# An antibody Fv against a Chryseobacterium SmpA/OmlA domain

The target was the lipoprotein SmpA/OmlA domain-containing protein from Chryseobacterium sp. Leaf180.

Target sequence: MDAIHDRQFEKVKKGMNISECRNILGEPDESKIFDNYIMDVYYYFPMAEARFFYSQKDRKLRTTWRTDCD

Starting Fv, numbered sequentially along each chain: VH: QVQLQESGPGLVKPSETLSLTCTVSGGSISSYYWTWIRQPPGKGLEWIGYISSSGSTNYNPSLKSRVTISVDTSKSQFSLKLSSVTAADTAVYYCATSTRGDLKGRKIEDVWGHGTTVTVSS VL: DIQMTQSPSSVSASVGDRVTITCRASQGIYKLLAWYQQKPGKAPKLLIYAASTLYSGVPSRFSGSGSGTDFTLTISSLQPEDFATYYCQQYYSKPPTFGQGTKVEIK

Modelled complex:
Amino acid sequence: MDAIHDRQFEKVKKGMNISECRNILGEPDESKIFDNYIMDVYYYFPMAEARFFYSQKDRKLRTTWRTDCD
Amino acid sequence: QVQLQESGPGLVKPSETLSLTCTVSGGSISSYYWTWIRQPPGKGLEWIGYISSSGSTNYNPSLKSRVTISVDTSKSQFSLKLSSVTAADTAVYYCATSTRGDLKGRKIEDVWGHGTTVTVSS
Amino acid sequence: DIQMTQSPSSVSASVGDRVTITCRASQGIYKLLAWYQQKPGKAPKLLIYAASTLYSGVPSRFSGSGSGTDFTLTISSLQPEDFATYYCQQYYSKPPTFGQGTKVEIK
């Protein structure tokens, strides 16, 4: 089960452009560039975060991750 | 281990600005996100908001128009300002932080300050 | 906002008793639920996160269960040091919200 694919994020889908996602999610709390992708991070108190990974080439959402979620 | 201590005036007059500081020791301020929570006398806990190490903020919508959270990395401090206070803002105020989650299951730390009482009174 | 409703508001129990506290979310939160213990004059302490994961250093008599909307904190054998108020807190959606608390008193 995709940990980020849940109802609070249901408007954000794989294949969406980073600008579209950020318009929905708000500005990320952190953003980091890796070799092949851009990672946006959103924090949830007390100790969780959600991560959104965009391909650096086409800037489209490829995968997501969230702590404490199956 | 990160340690947190709140400081600031315990008495604030109505309509003025409540201002608190949280001093961080025993860890890197740039590695965490920093949270304020409050608890009115005899009541439950209310999340106020947080600031990330990059300066990104997120506030409780119920307080958003009156809240500013900021960080001073050179002093290892972060702060809360709450404007236009009333008696309803009387509470114990806590600063808190947690370690970031990651994919490799590193240790989770959840750390709170000792709390500081702020009374709003004429 | 997601409302968290705890029951009971208070419970009076003897040392050695099994104590159960429930928490209901106004909408599904998966397992993104924490339990805190707070003693008078002190900051809350994390007991359980992810509905059932015991935080480091917390005695094994504490356990949590549930998913979706209904959650339970259980103290299997109440000890004198467990006199406190207990709060659930969802961290599924911003703003994170707390239950109103359950006070556990020792008879």

All structures and effects described here were computed, and none was confirmed by experiment.

## The heavy loops and CDR-L3

The first design combined heavy Y32A/S56H/I108W, and predicted affinity rose sharply. In CDR-H2, Ser56 had only rested against target Asp29, whereas histidine hydrogen-bonded to it and to the Glu27 backbone. In CDR-H3, Ile108 had reached only target Met47, while the broader tryptophan also covered Tyr43 and Glu49. Position 32, in CDR-H1, had no consistent contact before or after. The added reach plausibly helped, though no single replacement could be credited. This design became the incumbent.

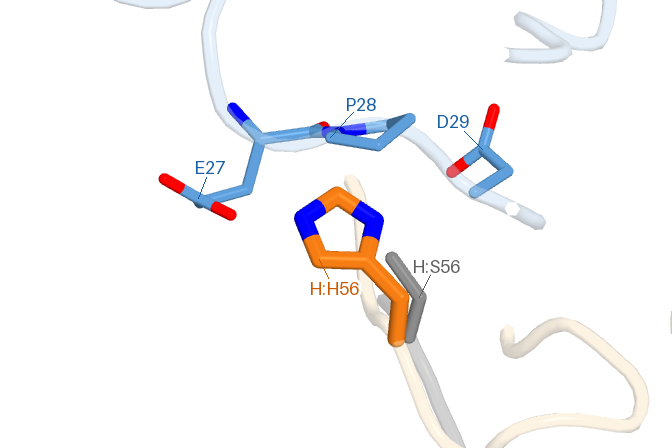
Heavy S56H beside target Glu27, Pro28 and Asp29, with the old side chain gray, the new one orange and target residues blue. Each close-up shows one of several predicted models, with close polar atoms joined by dashes; a bond that most other predictions lack is treated as absent in the text.

Light Y91F, in CDR-L3, was predicted to bind far more weakly. Phenylalanine still lay against target Pro46 and Ala48 and kept the backbone bond to Arg66, but without the hydroxyl it could not hydrogen-bond to Asp68. The pose shifted, and light-chain contacts with target His5, Arg7 and Cys69 fell away. That hydroxyl probably helped hold the light chain in position.

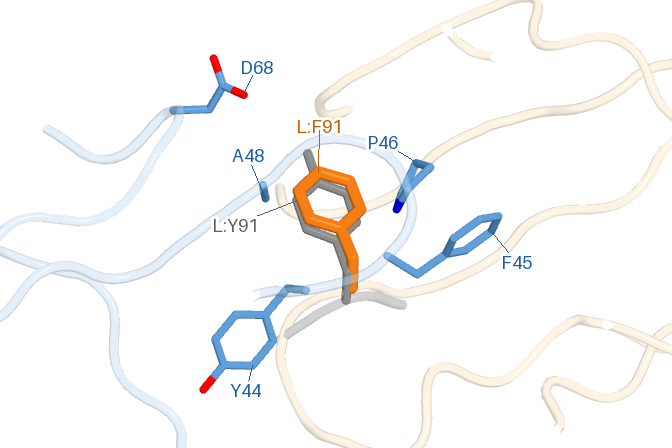
Light Y91F with target Pro46, Ala48 and Asp68.

With heavy D110L, in CDR-H3, the design came out ahead in the prediction. Aspartate had touched only target Met47; leucine lay along Phe45, Pro46 and Met47, and heavy Trp108 gained a bond to the Met47 backbone. Burying a carboxylate against nonpolar groups is costly, so leucine was likely the better match. The replacement joined the incumbent.

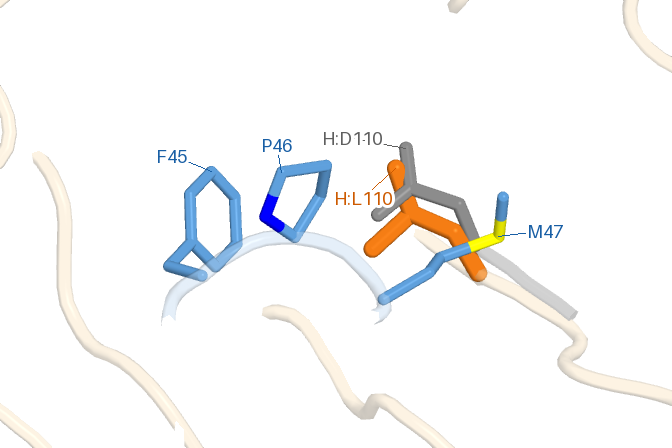
Heavy D110L against target Phe45, Pro46 and Met47.

## Around target Met47 and His5

Light Y49D, in the framework, left predicted affinity essentially unchanged. The tyrosine's contact with target Met47 disappeared, and the aspartate sat near the like charge of Asp68. Both changes looked unhelpful, so the contacts did not readily explain the tolerance. As with every tie, the incumbent stayed.

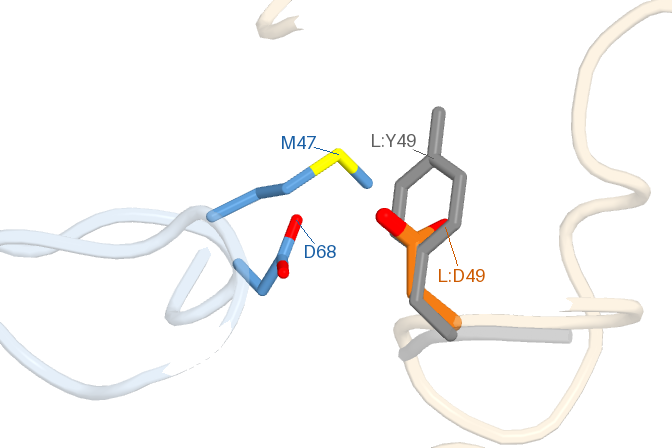
Light Y49D near target Met47 and Asp68.

Light Y92R, in CDR-L3, also came out level in the prediction. Tyrosine had stretched along target His5, Asp6 and Arg7, bonding to the backbones of His5 and Arg7. Arginine kept the His5 interactions and the main-chain bond to Arg66, but brought a positive charge close to Arg7. The ring's wider contact seemed dispensable.

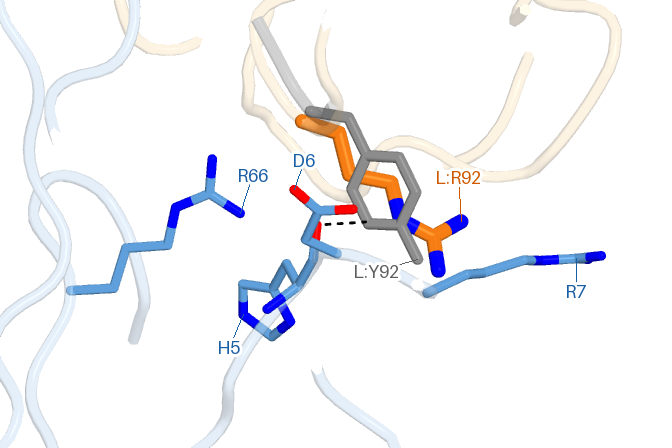
Light Y92R with target His5, Asp6, Arg7 and Arg66.

Shortening a CDR-H3 acid with heavy E109D made no appreciable difference to predicted binding. Both side chains only grazed target Met47. A salt bridge appeared elsewhere, between light Lys31 and target Asp70, without evident benefit.

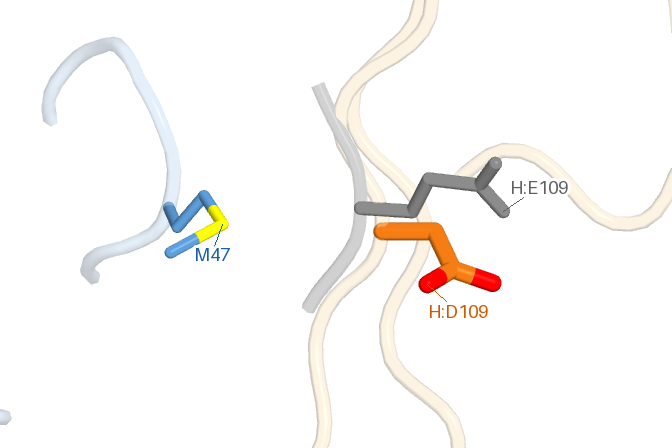
Heavy E109D near target Met47.

## The target stretch from Tyr43 to Glu49

Heavy W108Y with light Y55W/Q89M was computed to be strongly unfavorable. Heavy Tyr108 covered the same target residues as tryptophan, but exchanged the bond to the Met47 backbone for one to Glu49. Light position 55, in CDR-L2, still met Met47. In CDR-L3, methionine touched target Phe45 and Pro46 but could not reproduce Gln89's bond to the Phe45 backbone, and heavy Tyr33 lost its bond to the Tyr44 backbone. Leaving buried main-chain groups unpaired may have been the cost, though the replacements were not tested separately.

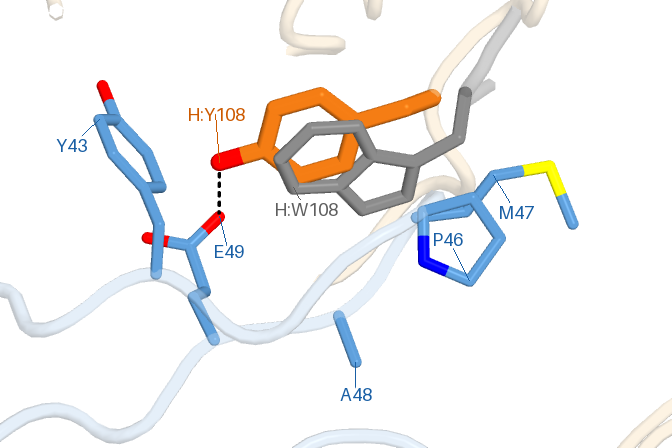
Heavy W108Y with target Tyr43, Met47 and Glu49.

For heavy R100N with light Y55V/K94E, predicted affinity fell steeply. Heavy Arg100, in CDR-H3, had formed a salt bridge with target Glu49 and a hydrogen bond with Tyr43, despite lying near Arg51; asparagine hardly reached Glu49. Light Val55 lost hold of Met47. Light Lys94, in CDR-L3, had paired with target Asp29, bonded to the Tyr43 backbone and leaned on Tyr44, whereas glutamate turned to His5. Lost charge pairing was a likely cause, but the blame could not be divided.

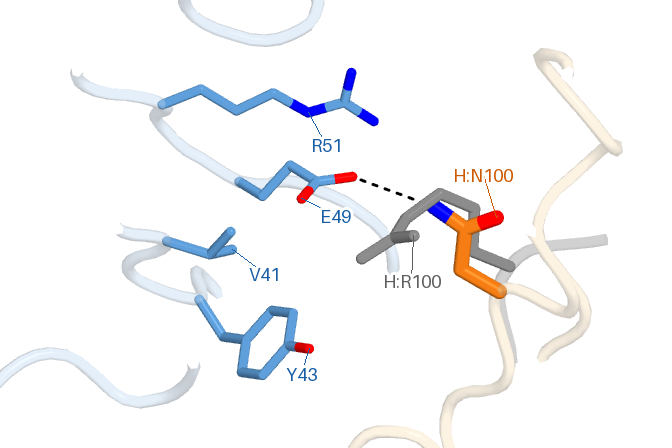
Heavy R100N with target Tyr43, Glu49 and Arg51.

The design carrying heavy S52N and light Y91H/K94Y came out behind in the prediction. In CDR-H2, Asn52 kept serine's bond to the target Asp29 backbone but lost its contact with Tyr43. Light His91 stayed against Pro46 and Ala48 without bonding to Asp68 or Arg66, and Tyr94 gave up lysine's polar interactions, merely brushing Tyr44. Heavy Tyr33 and Tyr50 also lost bonds to the target backbone. The result fitted the earlier losses involving light 91 and 94, without isolating either.

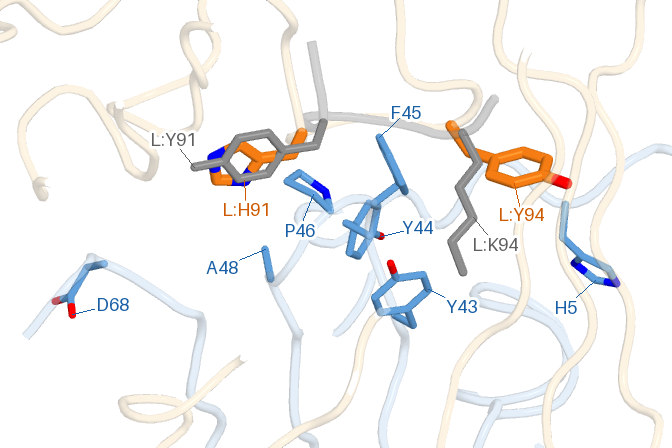
Light Y91H/K94Y with target Tyr43, Tyr44, Pro46, Ala48 and Asp68.

## CDR-L1 and CDR-H2

Light Y30N, in CDR-L1, was predicted to bind about as well as the incumbent. Tyrosine had lain against target His5, while asparagine hovered at the edge of Asp68, Cys69 and Asp70. Light Leu32 picked up a contact with Arg66. The ring at this peripheral site apparently contributed little.

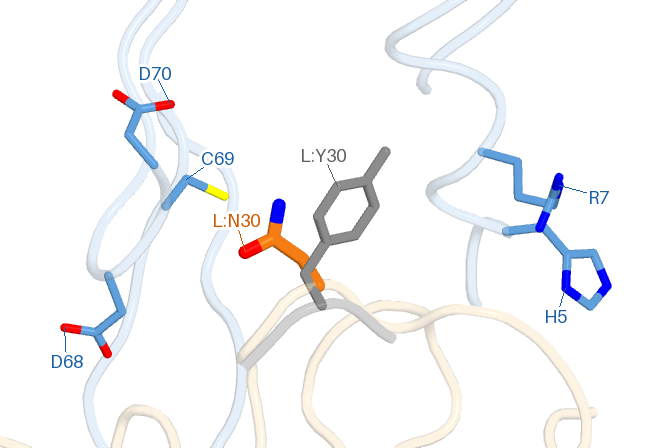
Light Y30N with target His5, Asp68, Cys69 and Asp70.

In the same loop, light Q27R was computed to be neutral. Glutamine had scarcely reached target Arg7, and arginine placed a like charge near it. Solvent may have screened the repulsion at this edge of the interface.

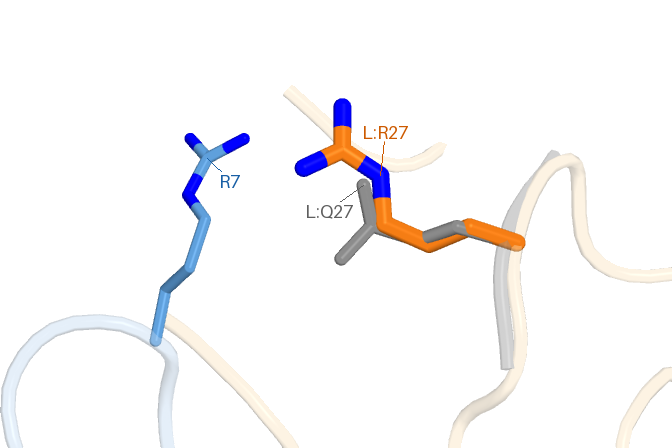
Light Q27R near target Arg7.

Heavy Y50F with light Y30V/Y92K came out far behind in the prediction. The complex could not be modelled reliably, so the new contacts were unknown. In the incumbent, heavy Tyr50 of CDR-H2 had hydrogen-bonded to target Asp29 and the Tyr43 backbone, which phenylalanine's side chain cannot do, and the light tyrosines had both touched His5. Since light 30 and 92 had each tolerated another replacement, suspicion fell on the missing heavy-chain hydroxyl, though this remained an inference.

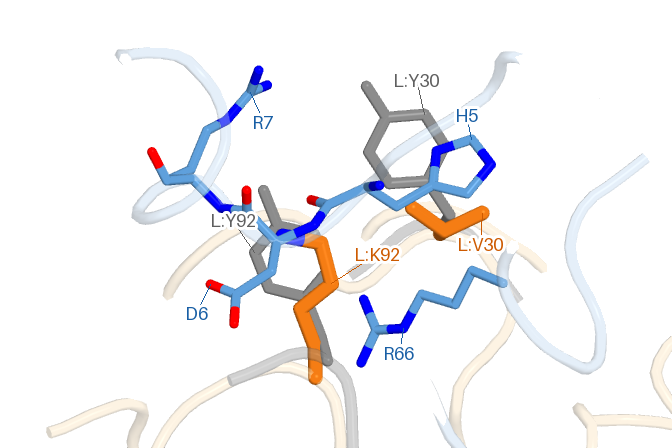
Light Y30V/Y92K, laid onto the earlier design's pose, with target His5, Asp6, Arg7 and Arg66.

Predicted affinity fell with heavy Y50N alone. Asparagine still hydrogen-bonded to target Asp29 and touched Tyr43, but lost the bond to the Tyr43 backbone. Nearby, heavy Tyr33 traded its bonds to the Tyr44 and Pro46 backbones for one to Glu49. A short polar side chain seemed unable to bridge the site as tyrosine had.

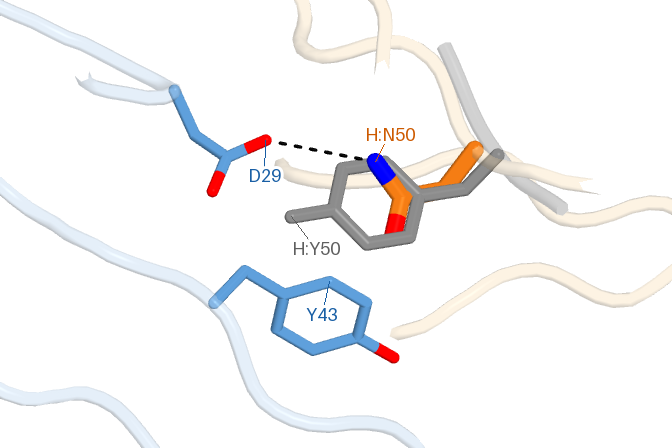
Heavy Y50N with target Asp29 and Tyr43.

Light L32S, in CDR-L1, was computed to be unfavorable. Leucine had rested against target Asp68 and Cys69, while serine only skimmed Arg66. The Fv settled differently, and heavy Trp108 lost its Tyr43 contact and its bond to the Met47 backbone. Leucine's bulk may have braced the pose well beyond its own neighborhood.

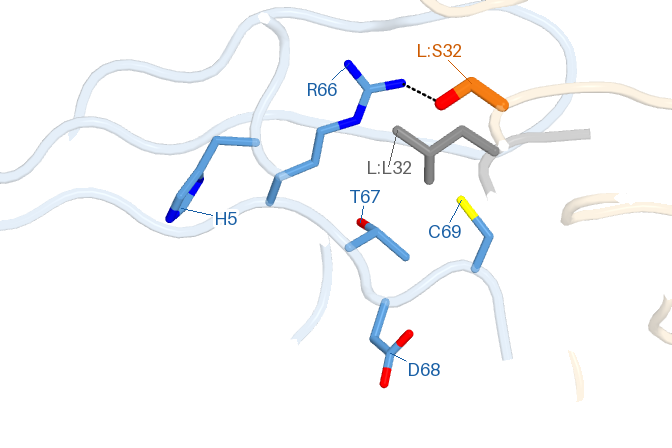
Light L32S with target Arg66, Asp68 and Cys69.

The heavy Y50R design was predicted to bind more weakly. Arginine formed a salt bridge with target Asp29 and still touched Tyr43, yet it too lacked the bond to the Tyr43 backbone, and heavy Tyr33 and Trp108 lost backbone bonds of their own. Complementary charge was apparently insufficient: the variants at this position all suggested a need for a rigid ring tipped with a hydroxyl.

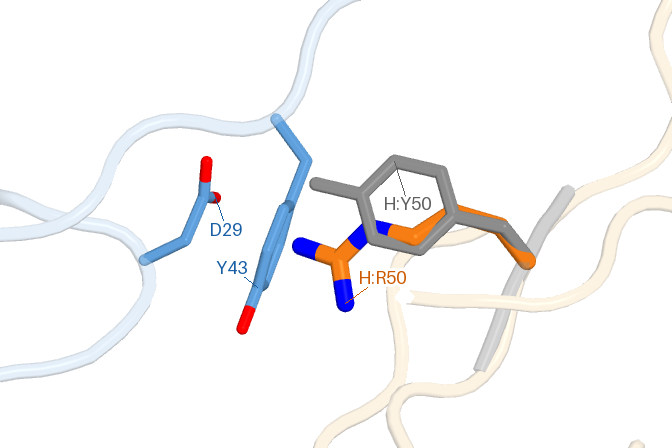
Heavy Y50R with target Asp29 and Tyr43, the old binder laid onto the new pose.

## CDR-L2 and CDR-L3

Predicted affinity held steady with light Y55M, in CDR-L2. Methionine lay against target Met47 as tyrosine had, suggesting that a nonpolar contact sufficed here without a ring or hydroxyl.

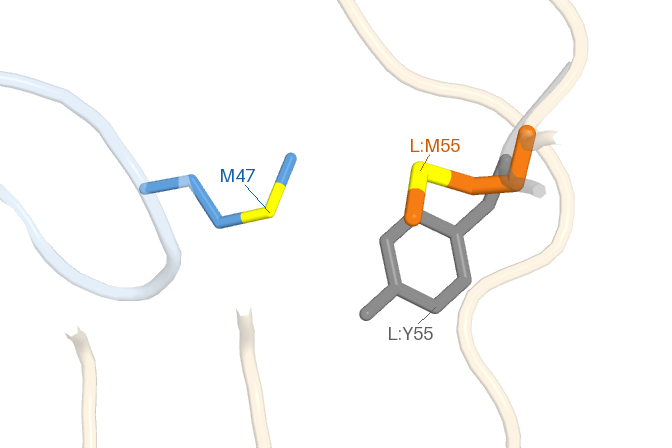
Light Y55M beside target Met47.

Light Y92I, in CDR-L3, was predicted to bind more tightly. Isoleucine kept the contact with target His5 and the main-chain bond to Arg66, while shedding tyrosine's other interactions from His5 to Arg7. Light Tyr30 gained a contact with target Cys69, and the backbone of light Lys94 bonded to Gln8. A compact, uncharged residue may have let the loops settle better than tyrosine or arginine did, though its own contacts did not explain the gain. This design became the incumbent.

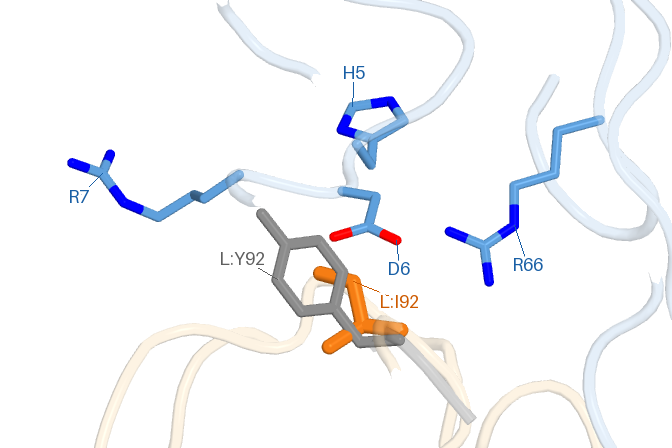
Light Y92I with target His5, Asp6, Arg7 and Arg66.

## The whole interface

The best design carried heavy Y32A/S56H/I108W/D110L and light Y92I. Its interface was modelled with confidence, and its predicted binding was far stronger than that of the starting Fv.

Final sequence: VH: QVQLQESGPGLVKPSETLSLTCTVSGGSISSAYWTWIRQPPGKGLEWIGYISSSGHTNYNPSLKSRVTISVDTSKSQFSLKLSSVTAADTAVYYCATSTRGDLKGRKWELVWGHGTTVTVSS VL: DIQMTQSPSSVSASVGDRVTITCRASQGIYKLLAWYQQKPGKAPKLLIYAASTLYSGVPSRFSGSGSGTDFTLTISSLQPEDFATYYCQQYISKPPTFGQGTKVEIK

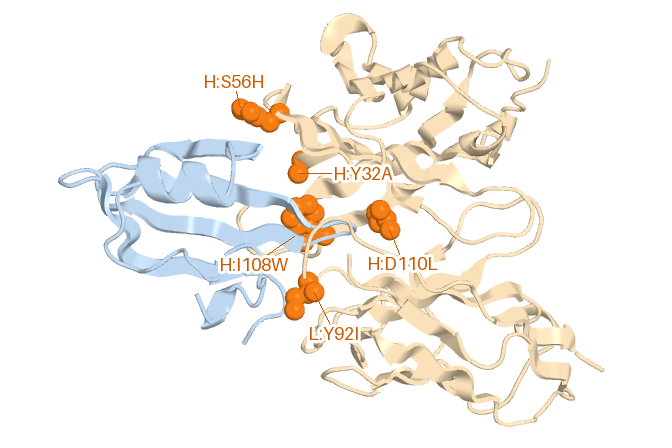
The final complex, with the target pale blue, the binder pale orange and side chains that differ from the start as orange spheres.

The predictions favored a largely nonpolar enclosure for target Phe45, Pro46 and Met47. Heavy Tyr33, Thr35, Ile37, Trp47 and Trp112, none of them varied, surrounded Phe45, and leucine outperformed aspartate at heavy 110. Trp108 extended that surface toward target Tyr43 and Glu49, although it arrived together with Ala32 and His56 and its share was unresolved.

Around this core, the predictions favored well-placed polar groups: tyrosine at heavy 50 for target Asp29 and the Tyr43 backbone, and tyrosine at light 91 for Asp68. Light 32 did better with leucine than serine, and light 92 did best with compact isoleucine. On the weaker evidence of combined replacements, heavy Arg100, light Gln89 and light Lys94 were worth keeping. Light 27, 30, 49 and 55 and heavy 109 each tolerated a replacement without gain.

The changes to avoid were removing the hydroxyl at light 91, substituting heavy Tyr50, shrinking light Leu32 and leaving an acid at heavy 110. Several designs with lower predicted affinity also lost heavy Tyr33's bond to the target Tyr44 backbone, so the predictions favored adding nonpolar contact while preserving the hydrogen bonds to the target's main chain.